Side-chain requirements of a nanobody against a DUF3139 protein

The target is a DUF3139 domain-containing protein from Nitrospirota.

Target sequence: MRAVDTMTHETPAALPPVPFLRRRSVRLALYGVLGAILLGMLTWRFLPYYQYTSLDEAIAKKRVVVGMSREQVLKSWGSPYKIDVTYTDSGTRRELWVFEDWIDSATVKHRYLYFEENALVGGWY

Starting nanobody: QVQLVESGGGLVQPGRSLRLSCAASGYTIRYFGMAWYRQAPGKQRELVASIDPFGDTDYADSVKGRFTISRDNGKNTVYLQMNSLKPEDTAVYYCNVEFGDYWGQGTQVTVSS

Computed backbone of the complex, before any changes:
């Protein structure tokens, strides 16, 4: 039965939780914000590099990648022989690009690319 | 990322049938040409069948009349129906997306008594 010691011991021995929690919470919040800023800066720093390298490599190899714009496909494959434009009931623009490959003087093969809203979404021979 | 998963291979007796499936994920195959290739041990990979988005098909001479390629865009899947199987059809069969150079891991088909 530690009436006085228990009362005074429990009260004054208890750490003041508000100031320490606020200080720790502030530190943790600051570290979280700094971490997010650093991560954002790192991703921002490398994001254009990855995008440009992948795109430039595809164009340099004369390849097309789904999601390329019409301009990017023009840079990679050049101008098509024919472009057919259609629209859906909702007004979405669709383009079918036809390329001709002359294997010899009597043999032609076609490559087909399909665009929706300025993005490459398909292709076949 | 485009992924292709082949299934339906196995061991069968000559004259029997198998149906191969190629389920695609990461893209819709609706606007892509699709193909099946096969590679037997010691041989180069060869085209077996192809199908375009409009359903036009092409076949290797060795399989014409026995194999049928088809597609189901709703299930994002391409099929190869293989009838009247012969021992020379024994190979690993691969699914391929045209222009993307995407390949599955392959499914083994073995035709043997």
């Amino acid at each position: 039965m530690r009436a006085v010691d228990t009362m005074t011991h429990e009260t004054p021995a208890a750490l003041p939780p508000v100031p320490f929690l606020r200080r720790r919470s502030v530190r943790l919040a600051l570290y979280g914000v700094l971490g997010a800023i650093l991560l954002g800066m790192l991703t921002w720093r490398f994001l254009p590099y990855y995008q440009y390298t992948s795109l430039d490599e595809a164009i340099a190899k004369k390849r097309v990648v789904v999601g390329m714009s019409r301009e990017q496909v023009l840079k990679s494959w050049g101008s098509p022989y024919k472009i057919d434009v259609t629209y859906t009931d909702s007004g979405t623009r669709r383009e079918l690009w036809v390329f001709e490959d002359w294997i010899d003087s009597a043999t032609v093969k076609h490559r087909y690319l399909y665009f929706e809203e300025n993005a490459l979404v398909g292709g076949w021979y | 990322q485009v992924q292709l998963v082949e299934s339906g291979g196995g061991l069968v007796q000559p004259g029997r049938s198998l149906r191969l499936s190629c389920a695609a994920s990461g893209y819709t195959i609706r606007y892509f040409g699709m193909a099946w290739y096969r590679q037997a041990p010691g041989k180069q990979r060869e085209l077996v069948a192809s199908i375009d988005p409009f359903g036009d098909t092409d076949y290797a001479d060795s399989v014409k009349g026995r194999f049928t390629i088809s597609r189901d865009n709703g299930k994002n899947t391409v099929y190869l129906q293989m009838n009247s199987l012969k021992p020379e059809d024994t190979a690993v069969y691969y699914c391929n997306v045209e222009f993307g150079d995407y390949w599955g891991q392959g499914t083994q088909v073995t035709v043997s008594s």

The site comprises target strand residues T88, R94, L96, L113, Y114, E116 and L120 to W124, with loop residues V64 to V66 and Y125. Numbering is sequential along each chain and follows no antibody scheme. All structures and binding outcomes here are computational predictions, not measurements.

Initially, binder Y31 and G33 in CDR1 form backbone hydrogen bonds with target G123, CDR2 gathers around target W124, and CDR3 reaches target Y125.

(1) The first design carries F99S, replacing a CDR3 ring that contacts target W77, R111 and G123 to Y125. The variant is likely to bind far less avidly than the starting nanobody, which remains the current lead. No reliable complex emerges, probably because serine gives up a broad nonpolar surface.

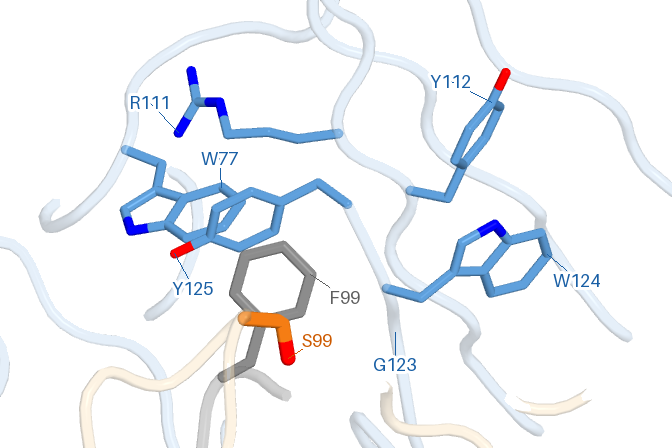
F99S near target W77, R111 and Y125, with the old side chain gray, the new one orange and target residues blue. These views use one predicted model apiece and draw its polar contacts as dashes; a bond that most other predictions lack is treated as absent in the text.

(2) D56S+E98R changes a CDR2 aspartate without lasting contacts and a CDR3 glutamate that touches target Y125 and hydrogen-bonds to its backbone. In predicted binding, the pair is an improvement and becomes the current lead. R98 pairs backbone to backbone with Y125, and binder Y31 gains a hydrogen bond to target E116. Binder F99 trades target W77 and R111 for V64 and G122, while binder F32 loses target V121. Better seating of CDR3 may be responsible, although neither replacement can be credited alone.

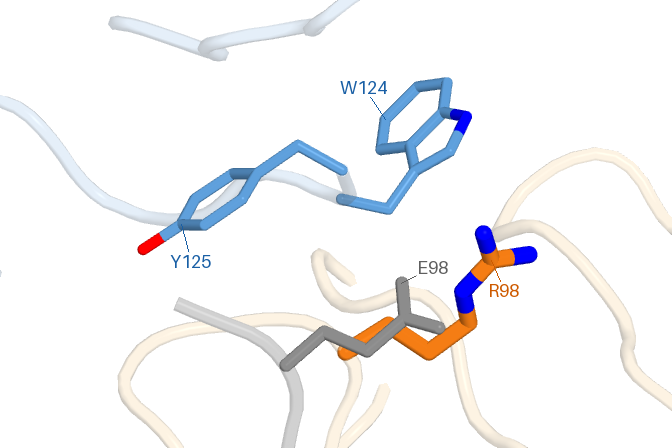
E98R beside target W124 and Y125.

(3) F32Y adds a hydroxyl to a CDR1 ring resting on target V66 and G122. The modelled hold loosens sharply. No dependable pose remains, suggesting that this nonpolar patch accommodates a hydroxyl poorly.

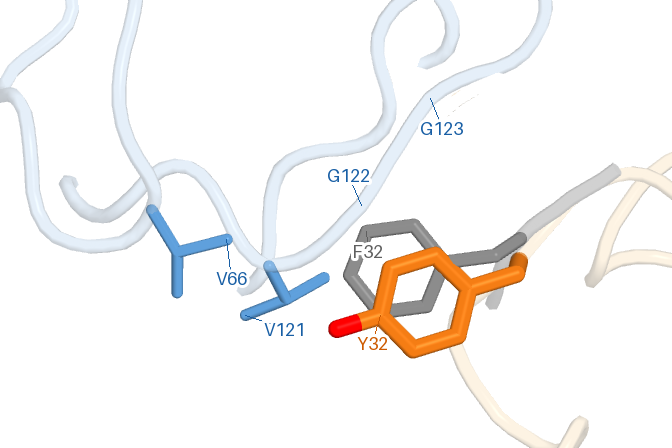
F32Y beside target V66, V121 and G122.

(4) Y27L+F99P replaces a CDR1 tyrosine now without steady contacts and the CDR3 ring covering target V64 to V66, L120, G122, G123 and Y125. The variant shows greatly reduced computed binding. Its placement is uncertain; proline may distort the loop as well as remove the ring, but its effect is not isolated.

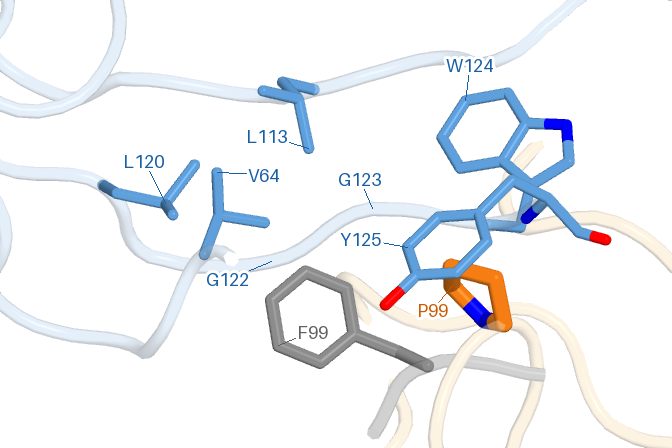
F99P overlaid on the earlier pose, near target V64, L120 and Y125.

(5) F54I+G100L alters a CDR2 ring on target W124 and a CDR3 glycine whose backbone hydrogen-bonds to target Y125. Predicted affinity turns out much lower. No convincing complex forms, which could reflect the branched isoleucine, the loss of glycine's flexibility, or both.

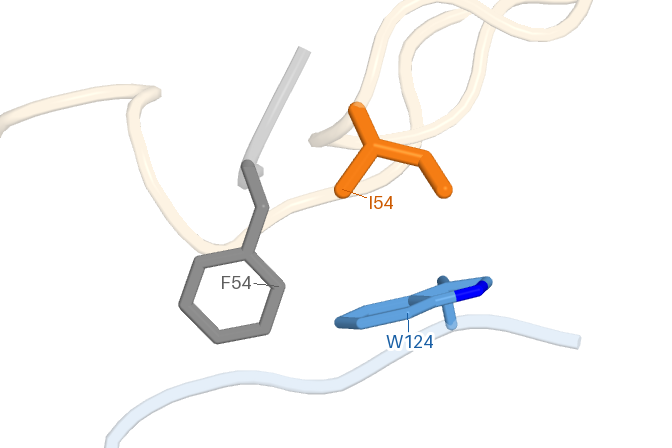
F54I beside target W124.

(6) Y27W enlarges a CDR1 aromatic that has no persistent target partner. The variant is expected to bind more avidly than the current lead and succeeds it. Tryptophan also makes no lasting contact, so the contacts leave the gain unexplained.

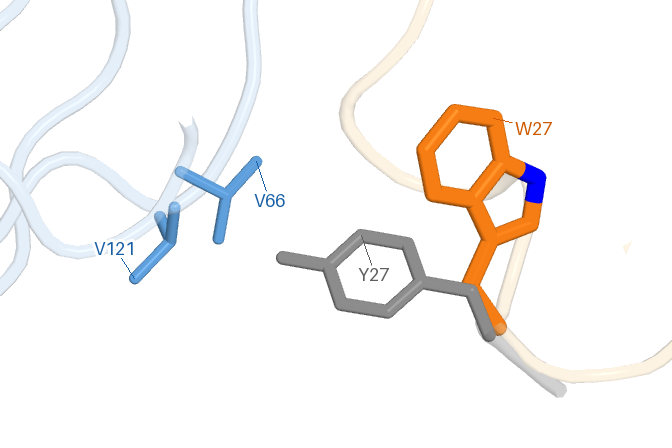
Y27W with target V66 and V121.

(7) F99S recurs, now removing a ring that spans the target's valine loop (V64 to V66), L120, G122, G123 and Y125. For predicted binding, it is a large step backward. The pose is again unresolved, consistent with a need for nonpolar bulk in both backgrounds.

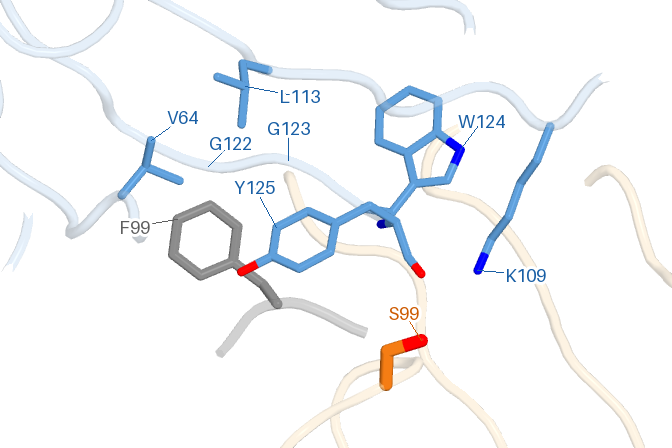
F99S overlaid on the earlier pose, near target V64, L113 and Y125.

(8) G33I adds a side chain where the CDR1 backbone pairs with target G123. The computed hold weakens greatly. The binder finds no reliable position, plausibly because isoleucine keeps the two backbones apart.

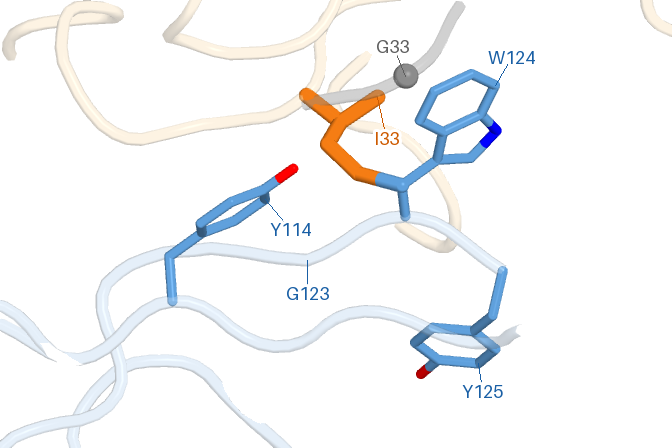
G33I beside target Y114, G123 and W124.

(9) F99Y adds a hydroxyl to the CDR3 ring lying against the target's valine loop, L120 and Y125. The model shows severely reduced binding. It yields no trustworthy pose, so aromaticity alone seems insufficient, and burying a polar tip may be costly.

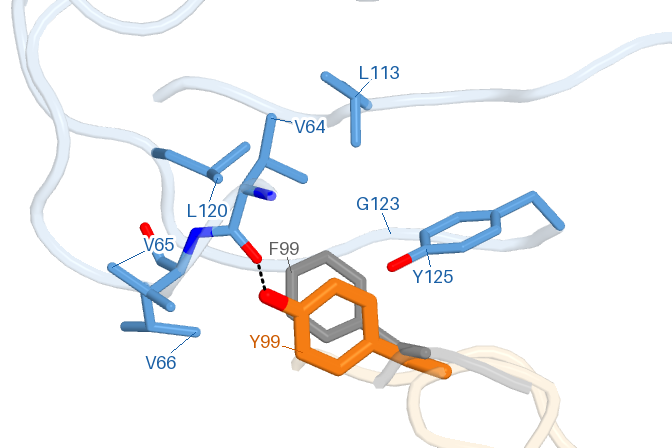
F99Y among target V64, V66, L120 and Y125.

(10) P53Y replaces the CDR2 proline that leans on target W124. Expected affinity falls steeply. No defined complex results, perhaps because tyrosine is too large or releases a turn that proline constrains.

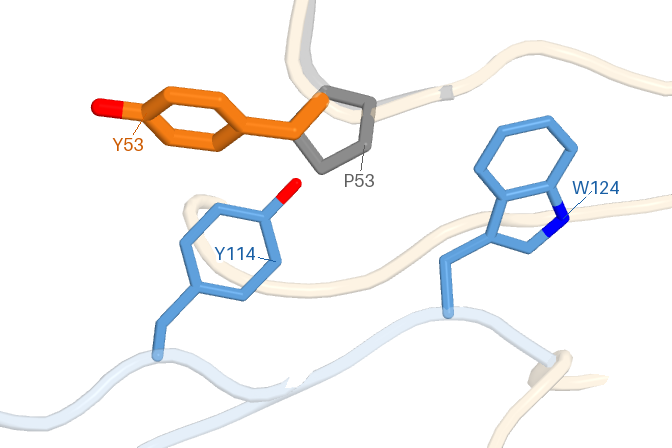
P53Y beside target Y114 and W124.

(11) P53L puts an aliphatic residue in place of the same proline on target W124. This variant is likely to bind much less avidly than the current lead. Leucine makes no stable contact, and binder F54 loses target Y114 and W124. Both replacements suggest that compact, rigid proline positions the loop.

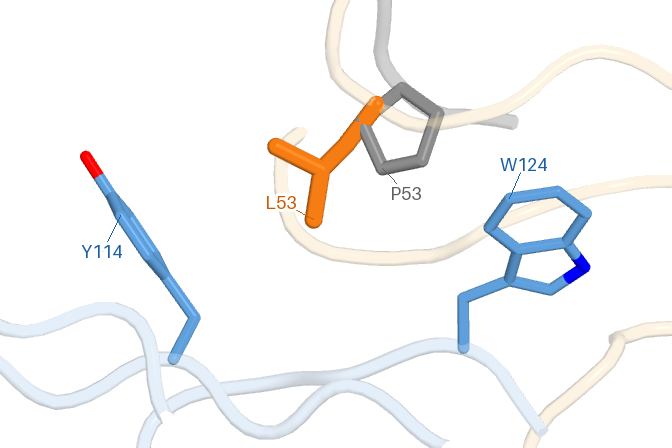
P53L beside target Y114 and W124.

(12) F54S+F99W shrinks the CDR2 residue now touching target L96, Y114 and W124, and enlarges the CDR3 ring on the valine loop. In modelled binding, this is a step backward. S54 loses its contacts, while binder P53 gains target Y114. W99 keeps most partners and adds target L113, but leaves V65 and V66. Lost nonpolar contact at either position could explain the decline.

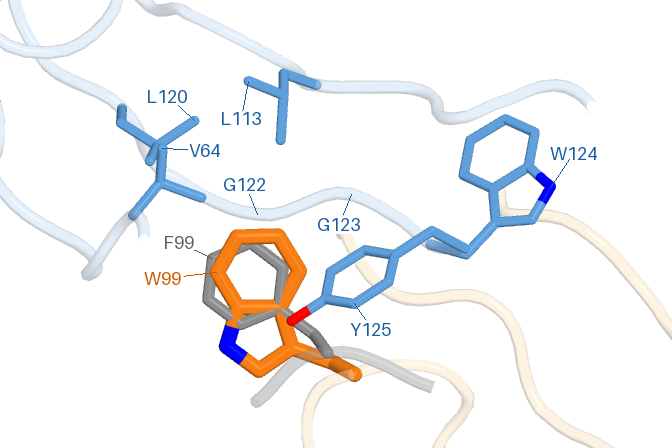
F99W among target V64, L113, L120 and Y125.

(13) R30Y replaces a CDR1 arginine with no regular target contact. The predicted hold tightens, and this design becomes the current lead. Y30 only grazes target R94; removing a positive charge near that arginine may relieve repulsion.

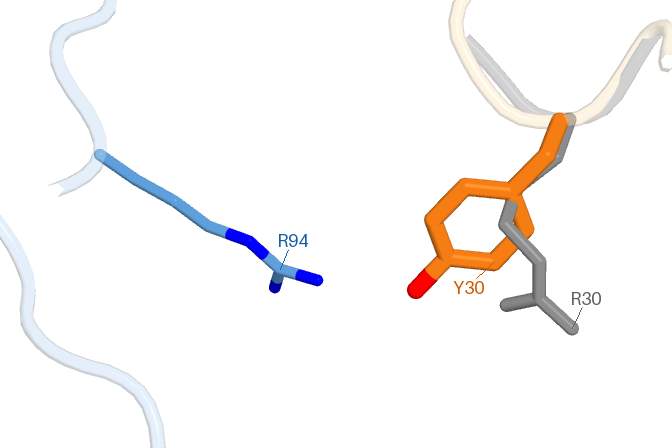
R30Y near target R94.

(14) W27Y+D52H reverts the noncontacting CDR1 tryptophan and changes a CDR2 aspartate lying against target W124. The variant shows much weaker predicted binding. Y27 reaches target V66, H52 retains W124 and binder P53 gains target Y114, but binder F54 loses W124. Histidine may crowd its neighbours, though the reversion also undoes an earlier gain.

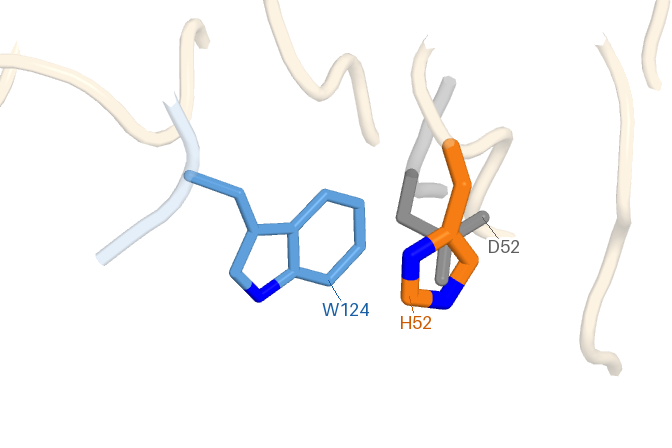
D52H beside target W124.

(15) F54L substitutes a smaller hydrophobe for the CDR2 ring on target L96, Y114 and W124. Computed affinity turns out higher, making this the current lead. L54 keeps only W124, while binder P53 gains Y114. Leucine may let the loop settle more closely while preserving a nonpolar contact.

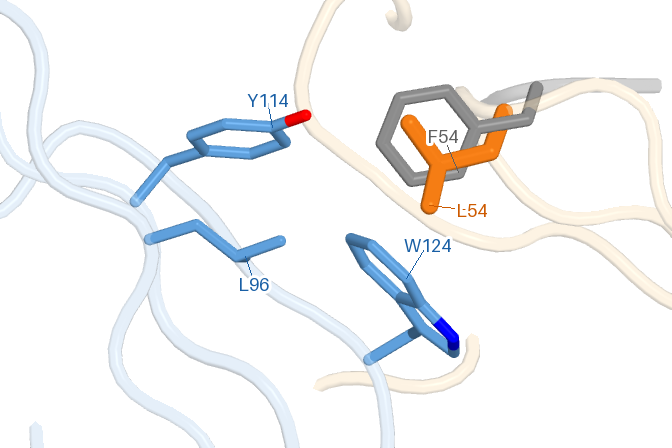
F54L with target L96, Y114 and W124.

(16) Y31G+P53K changes both CDR1 and CDR2. Binder Y31 hydrogen-bonds to target R94 and E116, lies against Y114 and V121, and pairs with the G123 backbone; binder P53 touches target Y114 and W124. The variant is expected to bind far less avidly than the current lead. It cannot be placed reliably, presumably through loss of tyrosine's network, proline's constraint, or both.

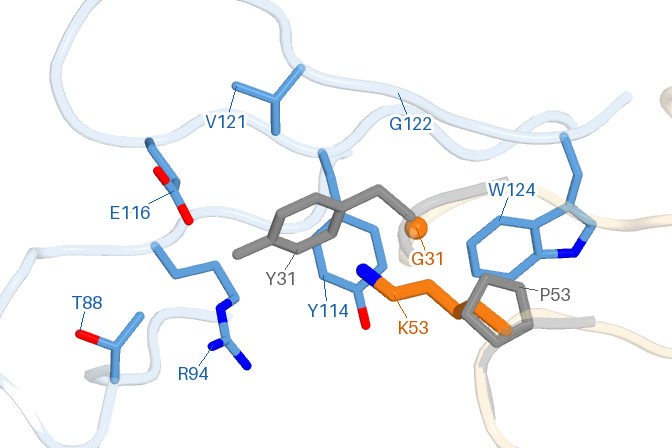
Y31G+P53K overlaid on the earlier pose, near target R94, Y114, E116 and W124.

(17) F99L shortens the CDR3 residue contacting target V64 to V66, L113, G122, G123 and Y125. For predicted binding, it is a major setback. Leucine misses the valines, and binder G100 loses its hydrogen bond to target Y125. Binder R98 still bonds to that residue's backbone, but no longer through its own. Leucine appears too short to bridge the target's loop and strand.

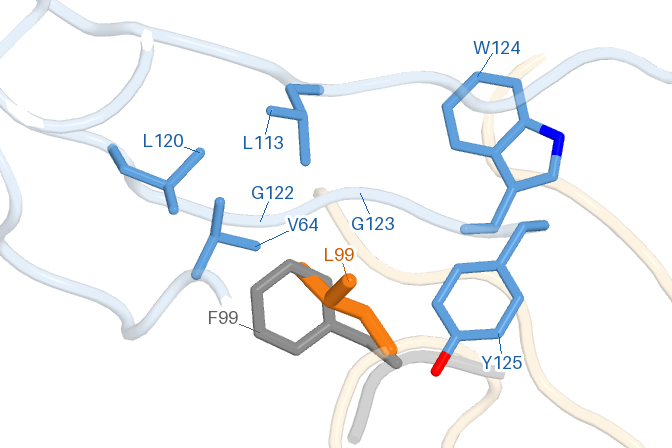
F99L among target V64, L113, L120 and Y125.

The best overall is design 15, carrying Y27W+R30Y+F54L+D56S+E98R. It is predicted to bind far better than the starting nanobody, with a confidently modelled interface.

Final sequence: QVQLVESGGGLVQPGRSLRLSCAASGWTIYYFGMAWYRQAPGKQRELVASIDPLGSTDYADSVKGRFTISRDNGKNTVYLQMNSLKPEDTAVYYCNVRFGDYWGQGTQVTVSS

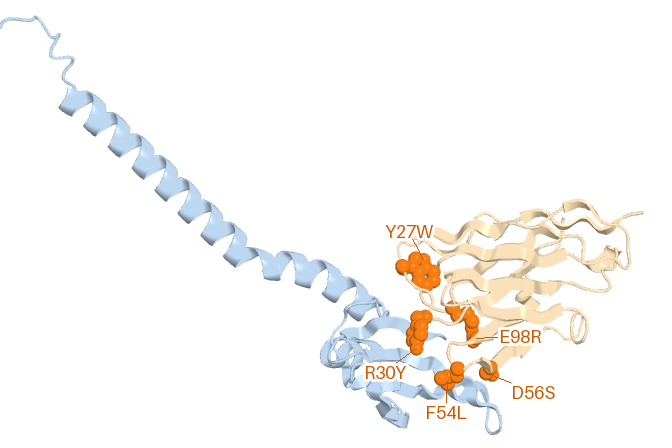
The final complex, with the target pale blue, the binder pale orange and side chains that differ from the start as orange spheres.

The predictions favor a binder that hydrogen-bonds through its backbone to target G123, from positions 31 and 33, and to target Y125, from positions 98 and 100. Around these bonds, they favor tyrosine at 31 to meet target R94 and E116, and phenylalanine at 32 and 99 to bridge the valine loop and strand. Target W124 is best served by a compact cluster of binder D52, P53 and L54. At the periphery, W27 and Y30 each improve predicted binding, whereas S56 and R98 are supported only as a pair.

The predictions disfavor a hydroxyl on binder ring 32 or 99, a smaller residue at 99, bulk at 33, and larger residues in place of P53. The case for retaining Y31, D52 and G100 is less direct, resting on their contacts and on paired replacements.